User: The target is an addiction module antitoxin from Bradyrhizobium sp. CCGE-LA001, possibly one domain of it, and the binder is an antibody Fv. In bacteria, such antitoxins hold a partner toxin in check.

Target: MIKIEYEPDELMVRYLEAVIYLRPDSSFADLHAVANNAHEAAGPVVDEDITLEKVVNWATEARRRIAWRNRTR

Starting binder, heavy-chain then light-chain: VH: QVQLVQSGAEVKKPGASVKVSCKASGYDLTGDIIHWVRQAPGQRLEWMGWIFFGFGVAKYSQKFQGRVTITRDTSASTAYMELSSLRSEDTAVYYCAGTSPGSDSFPILDYWGQGTLVTVSS VL: DIQMTQSPSTLSASVGDRVTITCRASQSINDDLAWYQQKPGKAPKLLIYDADNLESGVPSRFSGSGSGTEFTLTISSLQPDDFATYYCQQYYSTPWTFGQGTKVEIK

Structure prediction before any mutation:
Amino acid sequence: MIKIEYEPDELMVRYLEAVIYLRPDSSFADLHAVANNAHEAAGPVVDEDITLEKVVNWATEARRRIAWRNRTR
Amino acid sequence: QVQLVQSGAEVKKPGASVKVSCKASGYDLTGDIIHWVRQAPGQRLEWMGWIFFGFGVAKYSQKFQGRVTITRDTSASTAYMELSSLRSEDTAVYYCAGTSPGSDSFPILDYWGQGTLVTVSS
Amino acid sequence: DIQMTQSPSTLSASVGDRVTITCRASQSINDDLAWYQQKPGKAPKLLIYDADNLESGVPSRFSGSGSGTEFTLTISSLQPDDFATYYCQQYYSTPWTFGQGTKVEIK
């Protein structure tokens, strides 16, 4: 079995990338609610408090990844 | 190489439910998304929904909302799609599909399961 | 929902022919379009993503072009392995939708 072990922050960035891709105009408040819902659903994968500062950081990185793909088009 | 191996064909009566499994052979899908797509005989492909493995959060096409449930078992690297209240028009091949594990390209479907034929007949 | 319309629905061609398939979206999808090849009894195989990017391992005779609402898949010199049905797919907005397909048959 090939395992790709992700830090909790990286999992959240990957998830938020999908969310932002589908709704590019999501506000940080919207994404904060989305992150909290995932945090409550996931259990042990994400075990830290979800602050707005974390959401801003995760969403900024997710948007950077989306922009990189769009730049290569 | 990612291989998605699906459960075998099923024959169902109208009103029943079906649950199709999709196992990622040799890979951990925790950071990845699996999609479900169906194809009725001679018809176009139709997207049903996706699940993010790490959080178990699923999104569904509005057409199937209320009849489809997508779940996963992280330890088995397996996704499941359950379709309820089956009708004859649900006769189709059901595929799971995804992107390369660990990649950033979630909307692109470059790995597909072999398909599972579900036949709904009275 | 974004409707994807392919033309032609069926195309007869000979080995060595240049084949062009078009796909039209009912609204702009930017470059969020993929092309798939499907043979009977098999799962679709990704050929092109983001309108014009060739998937790894796909022969260079395949190419894609277009943006917005009109897209093309081109096979520069048709080979025996290329007789199949081809589908376009948009992933700009959910539900993600596919074209009705173009069957490429031996003339």

What does the antibody face on this target?

Expert: Mostly helices. L11, Y15, A18, L22, A38 and A42 offer a largely nonpolar surface, with Y21 at one side. R14 and R65 add positive charge, and E10 and E17 add negative charge. Loops contribute I2, Y6, V45 and R73. In the starting model, heavy-chain F55 covers much of the nonpolar patch, while heavy-chain D32 forms a salt bridge with R14. Binder numbers simply count along each chain. All structures here are modelled, and every verdict on binding is a prediction computed from the modelled interface, not a measurement.

User: The start is the first incumbent. Design 1 makes the edit G31L in heavy-chain CDR-H1. The glycine's backbone hydrogen-bonds to target R14. How does the leucine fare?

Expert: It underperforms in silico, a plain predicted loss, so the start remains the incumbent. The model can't place L31 with confidence, and the bond to R14 is no longer seen. Perhaps the spot has little room for a side chain, since glycine has none.

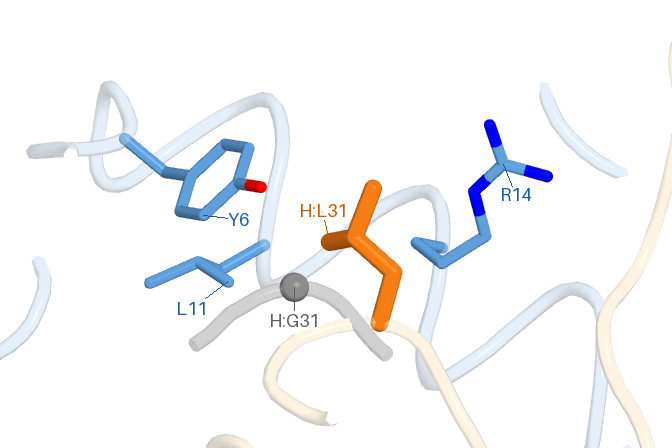
Heavy-chain G31L, with the old side chain in gray, the new one in orange and target residues Y6, L11 and R14 in blue. The close-ups each come from a single predicted structure, whose polar contacts are dashed; only those that persist from model to model count as bonds in the text.

User: Design 2 pairs D28K in CDR-H1 with G54A in CDR-H2, both heavy-chain. D28 shares a backbone-to-backbone hydrogen bond with target I2 and lies against K3. G54 only grazes A42. What does the pair do?

Expert: Predicted affinity increases by a large margin, and this design becomes the incumbent. K28 keeps both of the aspartate's contacts, while A54 now rests on L11. Nearby, the side chain of heavy-chain T30 gains a hydrogen bond to the backbone of I4, but the D32 salt bridge with R14 drops out of the model. The small nonpolar alanine suits L11, which may help. Still, the edits come together, so neither can claim the gain.

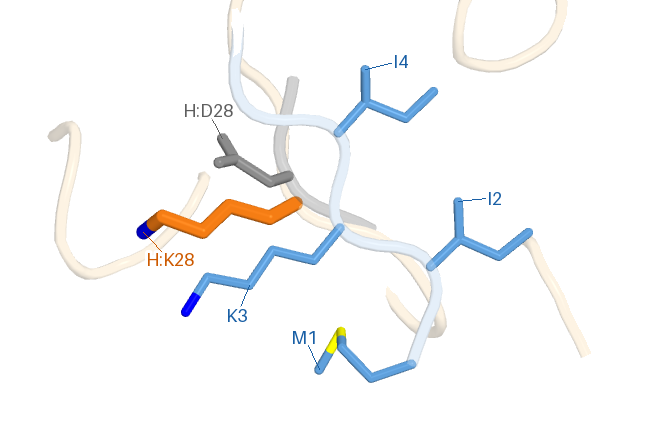
Heavy-chain D28K, with target residues M1, I2, K3 and I4.

User: Design 3 returns to heavy-chain position 31 with G31N and adds Y92A in light-chain CDR-L3. G31 still bonds to R14 through its backbone, and Y92 has no lasting contact with the target. Does asparagine suit the position?

Expert: The design ranks far lower than the incumbent, which stays in place. Neither N31 nor A92 settles into a reliable position, and the glycine's bond to R14 is missing again. As with leucine, a side chain at 31 may be more than the spot accepts. The light-chain edit could share the blame, though Y92 had little contact to lose.

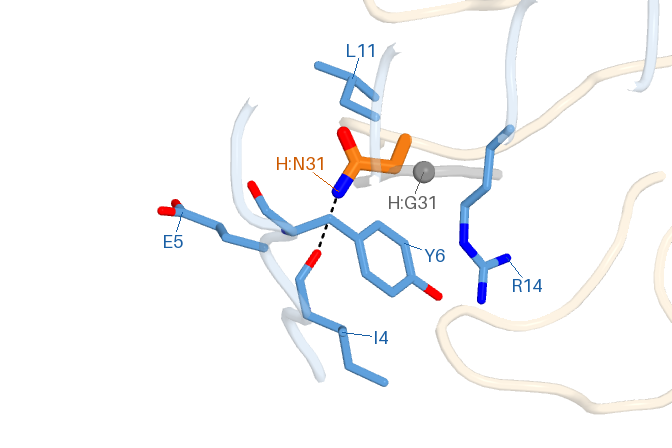
Heavy-chain G31N, with target residues I4, E5, Y6, L11 and R14.

User: Design 4 makes two heavy-chain edits, F55W in CDR-H2 and P107M in CDR-H3. F55 lies across L11, M12, Y15, A38, A42 and V45, and P107 sits against Y21. Does more bulk help?

Expert: No, there is a plain predicted loss, and the incumbent holds. W55 and M107 touch the same target residues as their predecessors, so the direct contacts don't explain the result. The change shows up next door: heavy-chain F106 leaves Y21 and L22 for R14 and E17, and light-chain D32 loses its hydrogen bond to Y21. One possible reading is that the larger side chains disturb their neighbours, but the pair can't be separated.

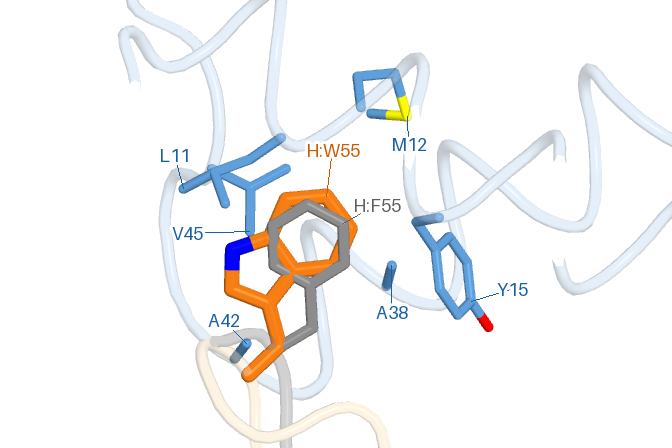
Heavy-chain F55W, with target residues L11, M12, Y15, A38, A42 and V45.

User: Design 5 brings two arginines to the heavy-chain: K59R in CDR-H2 and G102R in CDR-H3. K59 has no lasting target contact, and G102 lightly touches I4, Y6 and R14. What follows?

Expert: A large predicted loss, so the incumbent is unchanged. R59 does reach L22, but R102 merely brushes Y6. Heavy-chain P101 picks up contacts with Y6 and R14, yet F106 loses L22. A likely problem is charge, because R102 brings a second positive side chain close to R14. That remains an inference, as K59R is changed at the same time.

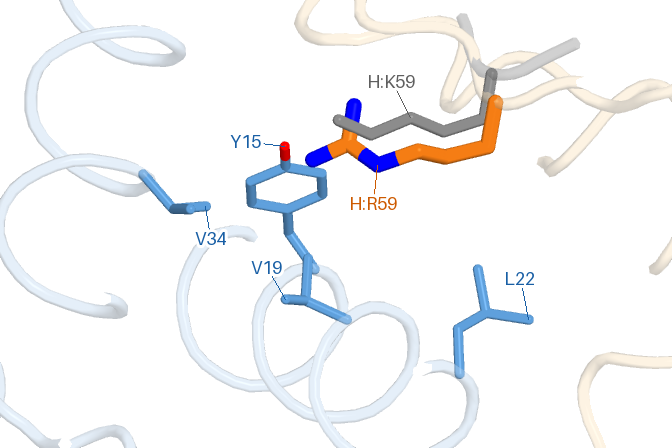
Heavy-chain K59R, with target residues Y15, V19, L22 and V34.

User: Design 6 combines I33W in CDR-H1 with V57L in CDR-H2, both heavy-chain. I33 just meets A18, while V57 rests on Y15 and A38. Which way does it go?

Expert: It outperforms the incumbent in silico by a plain margin and takes its place. W33 now covers Y15 as well as A18, and L57 keeps the valine's contacts. Heavy-chain V2 also reaches I2, although K28 leaves K3 and F106 leaves L22. Larger nonpolar side chains plausibly suit this nonpolar part of the helices. The credit belongs to the pair, not to either edit alone.

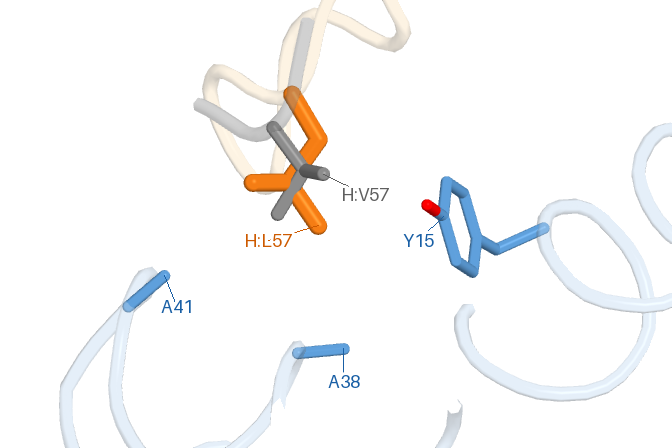
Heavy-chain V57L, with target residues Y15, A38 and A41.

User: Design 7 has a single edit, F106E in heavy-chain CDR-H3. The phenylalanine lies against E17, A18 and Y21. Could a negative charge do well there?

Expert: Predicted affinity decreases sharply, and the incumbent stays. E106 turns to R69, a partner of opposite charge, and gives up all three of the phenylalanine's contacts. The attraction to R69 probably doesn't repay the lost nonpolar and aromatic contact with A18 and Y21.

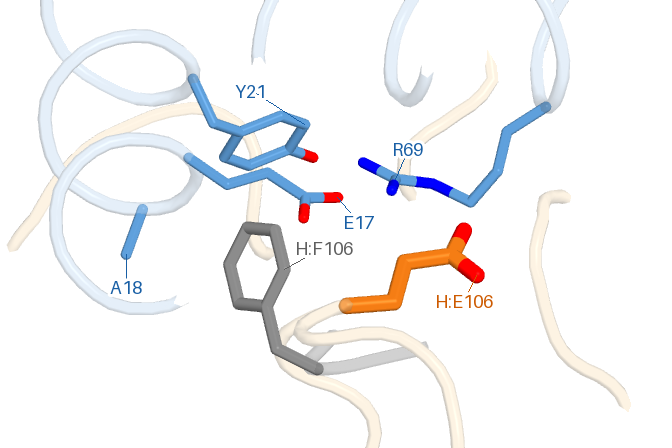
Heavy-chain F106E, with target residues E17, A18, Y21 and R69.

User: Design 8 moves to the light-chain with Y91M in CDR-L3. Y91 hydrogen-bonds to Y21 through its backbone. What happens when the side chain changes?

Expert: A plain predicted gain, which makes this design the incumbent. M91 keeps the same backbone bond to Y21, and no other contact is seen to change. The listed contacts therefore don't explain the improvement. They show only that the bond doesn't depend on tyrosine's side chain.

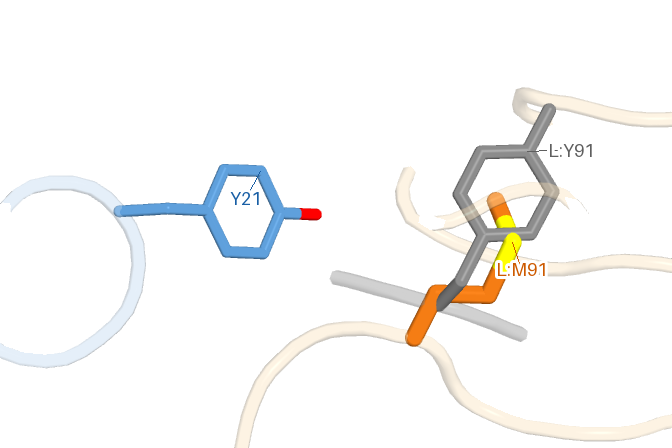
Light-chain Y91M, with target residue Y21.

User: Design 9 pairs heavy-chain F106Q with D32I in light-chain CDR-L1. F106 now lies against A18 and Y21, and light-chain D32 only skims Y21. Is an uncharged polar side chain better placed at 106?

Expert: The design ranks far lower, and the incumbent is kept. Q106 swings to R69, adding a hydrogen bond, but leaves A18 and Y21. Light-chain I32 does settle on Y21, heavy-chain W50 gains A18, and S105 bonds to E17. Those additions don't rescue the prediction. Losing the aromatic ring at 106 is the likelier cause, in line with F106E, though two edits are in play.

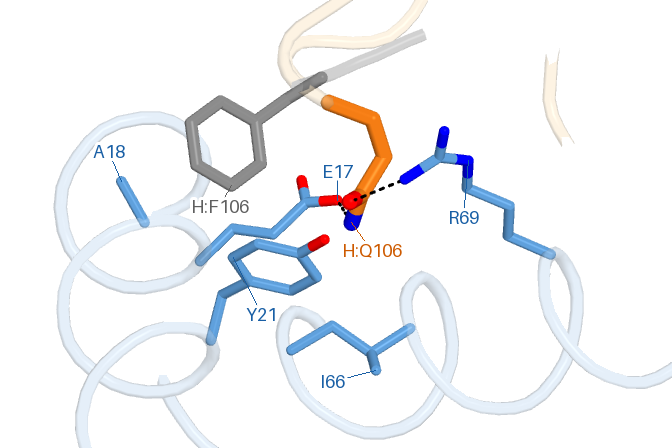
Heavy-chain F106Q, with target residues E17, A18, Y21, I66 and R69.

User: Design 10 tries F106Y alone on the heavy-chain. This keeps an aromatic ring where phenylalanine meets A18 and Y21. Is the ring enough?

Expert: Not quite: it underperforms in silico, a plain loss but not a large one, and the incumbent remains. Y106 keeps A18 and Y21 and adds E17, so contacts alone don't account for the drop. Tyrosine's extra hydroxyl makes the side chain more polar, which may suit this spot less well.

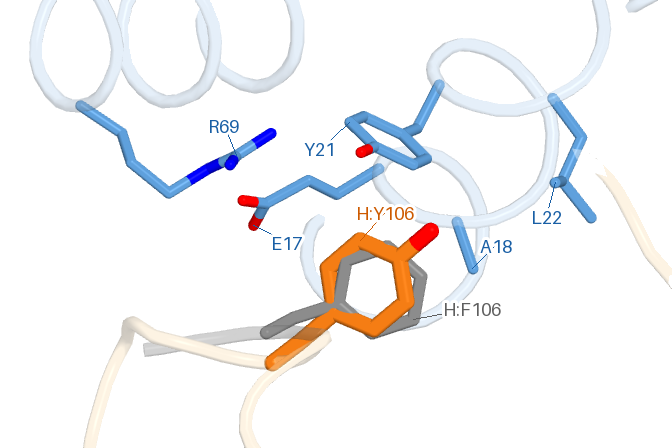
Heavy-chain F106Y, with target residues E17, A18, Y21, L22 and R69.

User: Design 11 changes neighbours in heavy-chain CDR-H1, T30I and G31P. T30 rests on Y6, and the backbone of G31 bonds to R14. How does this pair rank?

Expert: Lower, by a plain margin, so the incumbent doesn't change. Neither I30 nor P31 keeps a lasting target contact. L29 gains I4, but V2 loses I2, and the backbone bonds from G26 and K28 to I2 disappear. Proline is rigid and may upset the loop, but T30I could contribute too.

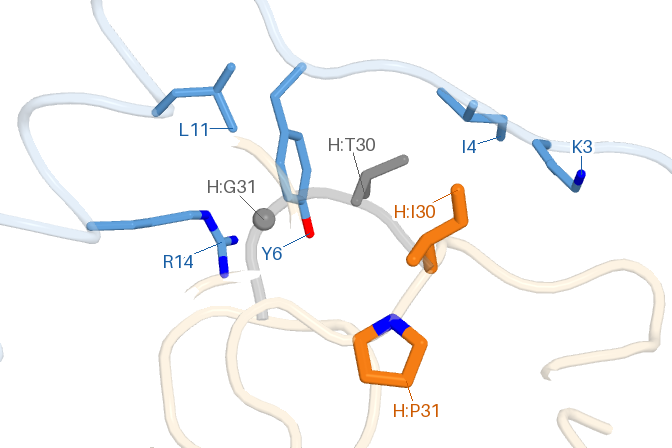
Heavy-chain T30I and G31P, with target residues K3, I4, Y6, L11 and R14.

User: Design 12 joins Y27L in CDR-H1 to L57F in CDR-H2, again on the heavy-chain. Y27 sits against I2, and L57 against Y15, A38 and A41. Does the swap of aromatic and aliphatic side chains pay?

Expert: It brings a plain predicted loss, and the incumbent stands. L27 and F57 keep every contact of the residues they replace, W33 adds R14, and D104 adds R65. Nothing in these contacts explains the lower rank, and the model doesn't show which edit is responsible.

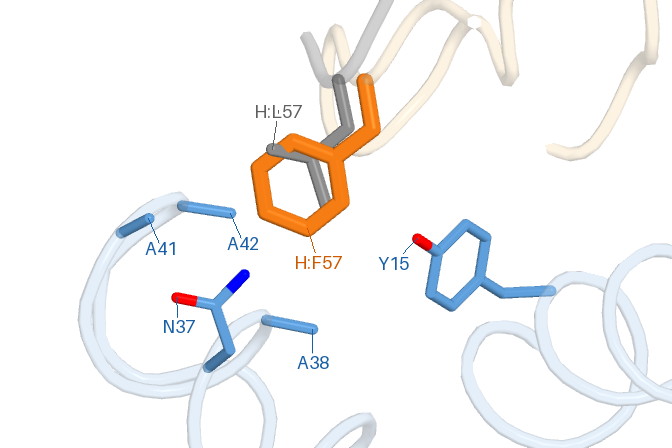
Heavy-chain L57F, with target residues Y15, N37, A38, A41 and A42.

User: Design 13 makes two edits in heavy-chain CDR-H3, S103N and F106G. S103 bonds to R14 through its backbone, and F106 covers A18 and Y21. What becomes of them?

Expert: Predicted affinity decreases by a large margin, leaving the incumbent in place. N103 only skims R14, and G106 has just a slight contact with R69. V2 also loses I2. Glycine has no side chain to fill the phenylalanine's place, a probable part of the loss, but the weakened link at 103 may matter as well.

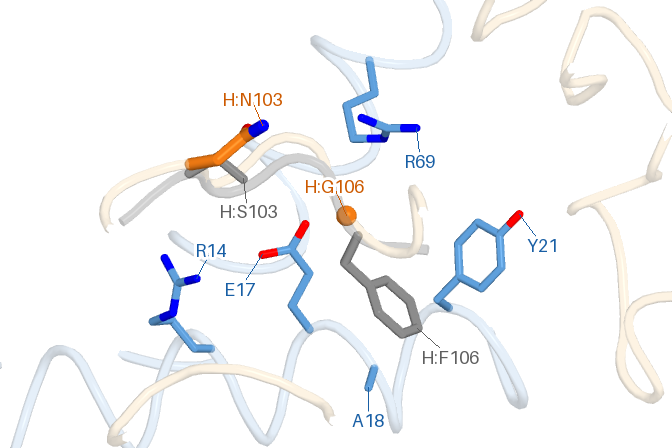
Heavy-chain F106G and S103N, with target residues R14, E17, A18, Y21 and R69.

User: Design 14 isolates position 106 once more, with F106N on the heavy-chain. The phenylalanine's partners are still A18 and Y21. Does a shorter polar side chain change the picture?

Expert: It doesn't; there is a large predicted loss, and the incumbent is retained. N106 hydrogen-bonds to R69 and lies against it, abandoning A18 and Y21. A polar link to R69 again seems a poor exchange for the nonpolar contact.

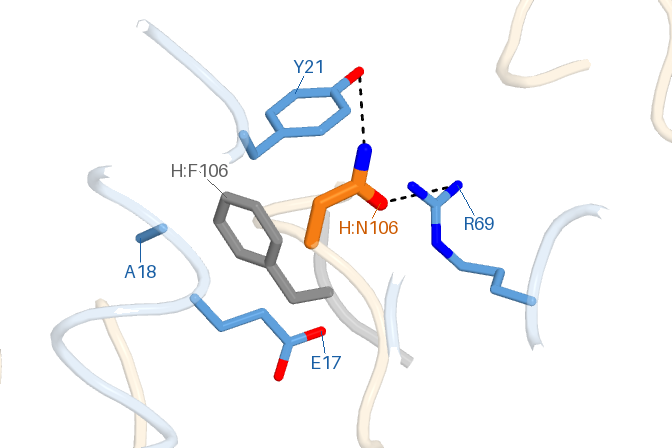
Heavy-chain F106N, with target residues E17, A18, Y21 and R69.

User: Design 15 is P101L in heavy-chain CDR-H3. The proline slightly touches I4. What does leucine bring?

Expert: A firmer contact with I4, yet the design ranks plainly lower and the incumbent stays. K28 gains a salt bridge with E5, while V2 loses I2 and the backbone of S103 loses its bond to R14. Those losses may outweigh the gains, perhaps because leucine is more flexible than proline.

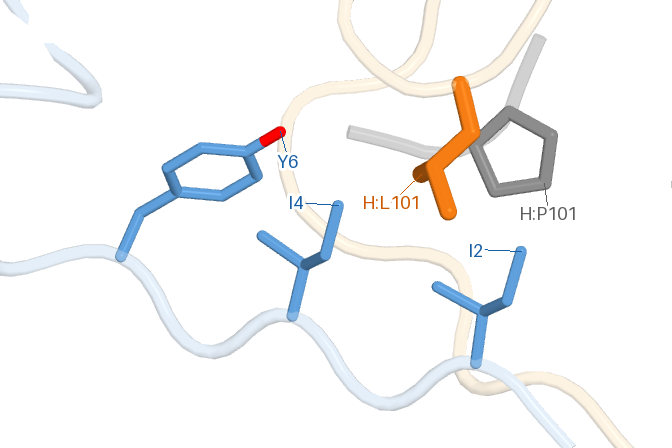
Heavy-chain P101L, with target residues I2, I4 and Y6.

User: Which design is the overall best, then?

Expert: Design 8, which carries heavy-chain D28K, G54A, I33W and V57L together with light-chain Y91M. It ranks far higher than the start in silico. Whether it really binds is unknown.

Final binder, heavy-chain then light-chain: VH: QVQLVQSGAEVKKPGASVKVSCKASGYKLTGDWIHWVRQAPGQRLEWMGWIFFAFGLAKYSQKFQGRVTITRDTSASTAYMELSSLRSEDTAVYYCAGTSPGSDSFPILDYWGQGTLVTVSS VL: DIQMTQSPSTLSASVGDRVTITCRASQSINDDLAWYQQKPGKAPKLLIYDADNLESGVPSRFSGSGSGTEFTLTISSLQPDDFATYYCQQMYSTPWTFGQGTKVEIK

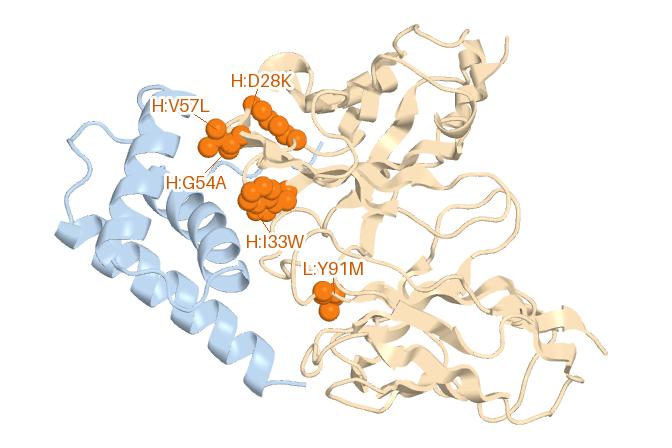
The whole final complex, with the target in pale blue, the binder in pale orange and the side chains that differ from the start as orange spheres.

User: What does this target want from a binder?

Expert: Above all, the predictions favor nonpolar side chains over the helices. Heavy-chain F106 is the clearest case: it meets A18 and Y21, and every replacement tried ranks lower. Tyrosine costs less than glutamate or asparagine, each tested alone, and the designs with glutamine or glycine also lose heavily. So the position favors an aromatic, preferably phenylalanine, and polar groups that turn to R69 are best avoided.

Heavy-chain F55 spans L11 to V45, and W33 and L57 cover Y15 and its neighbours. W33 and L57 are favored as a pair. Tryptophan at 55 and phenylalanine at 57 each appear in a losing design, but always beside another edit, so the warning against more bulk there is tentative. A54 against L11 looks suitable too, though its gain is shared with K28.

Near R14, the predictions favor glycine at heavy-chain 31, whose backbone makes the bond. Leucine alone loses, as do the designs with asparagine or proline. S103 also offers its backbone to R14, and D32 supplies an opposite charge, although one design improves while that salt bridge is absent. Arginine at 102 is a doubtful choice so close to R14, and proline at 101 is better kept than leucine.

At I2, the binder relies on V2, Y27 and the backbones of G26 and K28. On the light-chain, methionine at 91 is favored without a clear reason, while T94 and W96 rest on L22.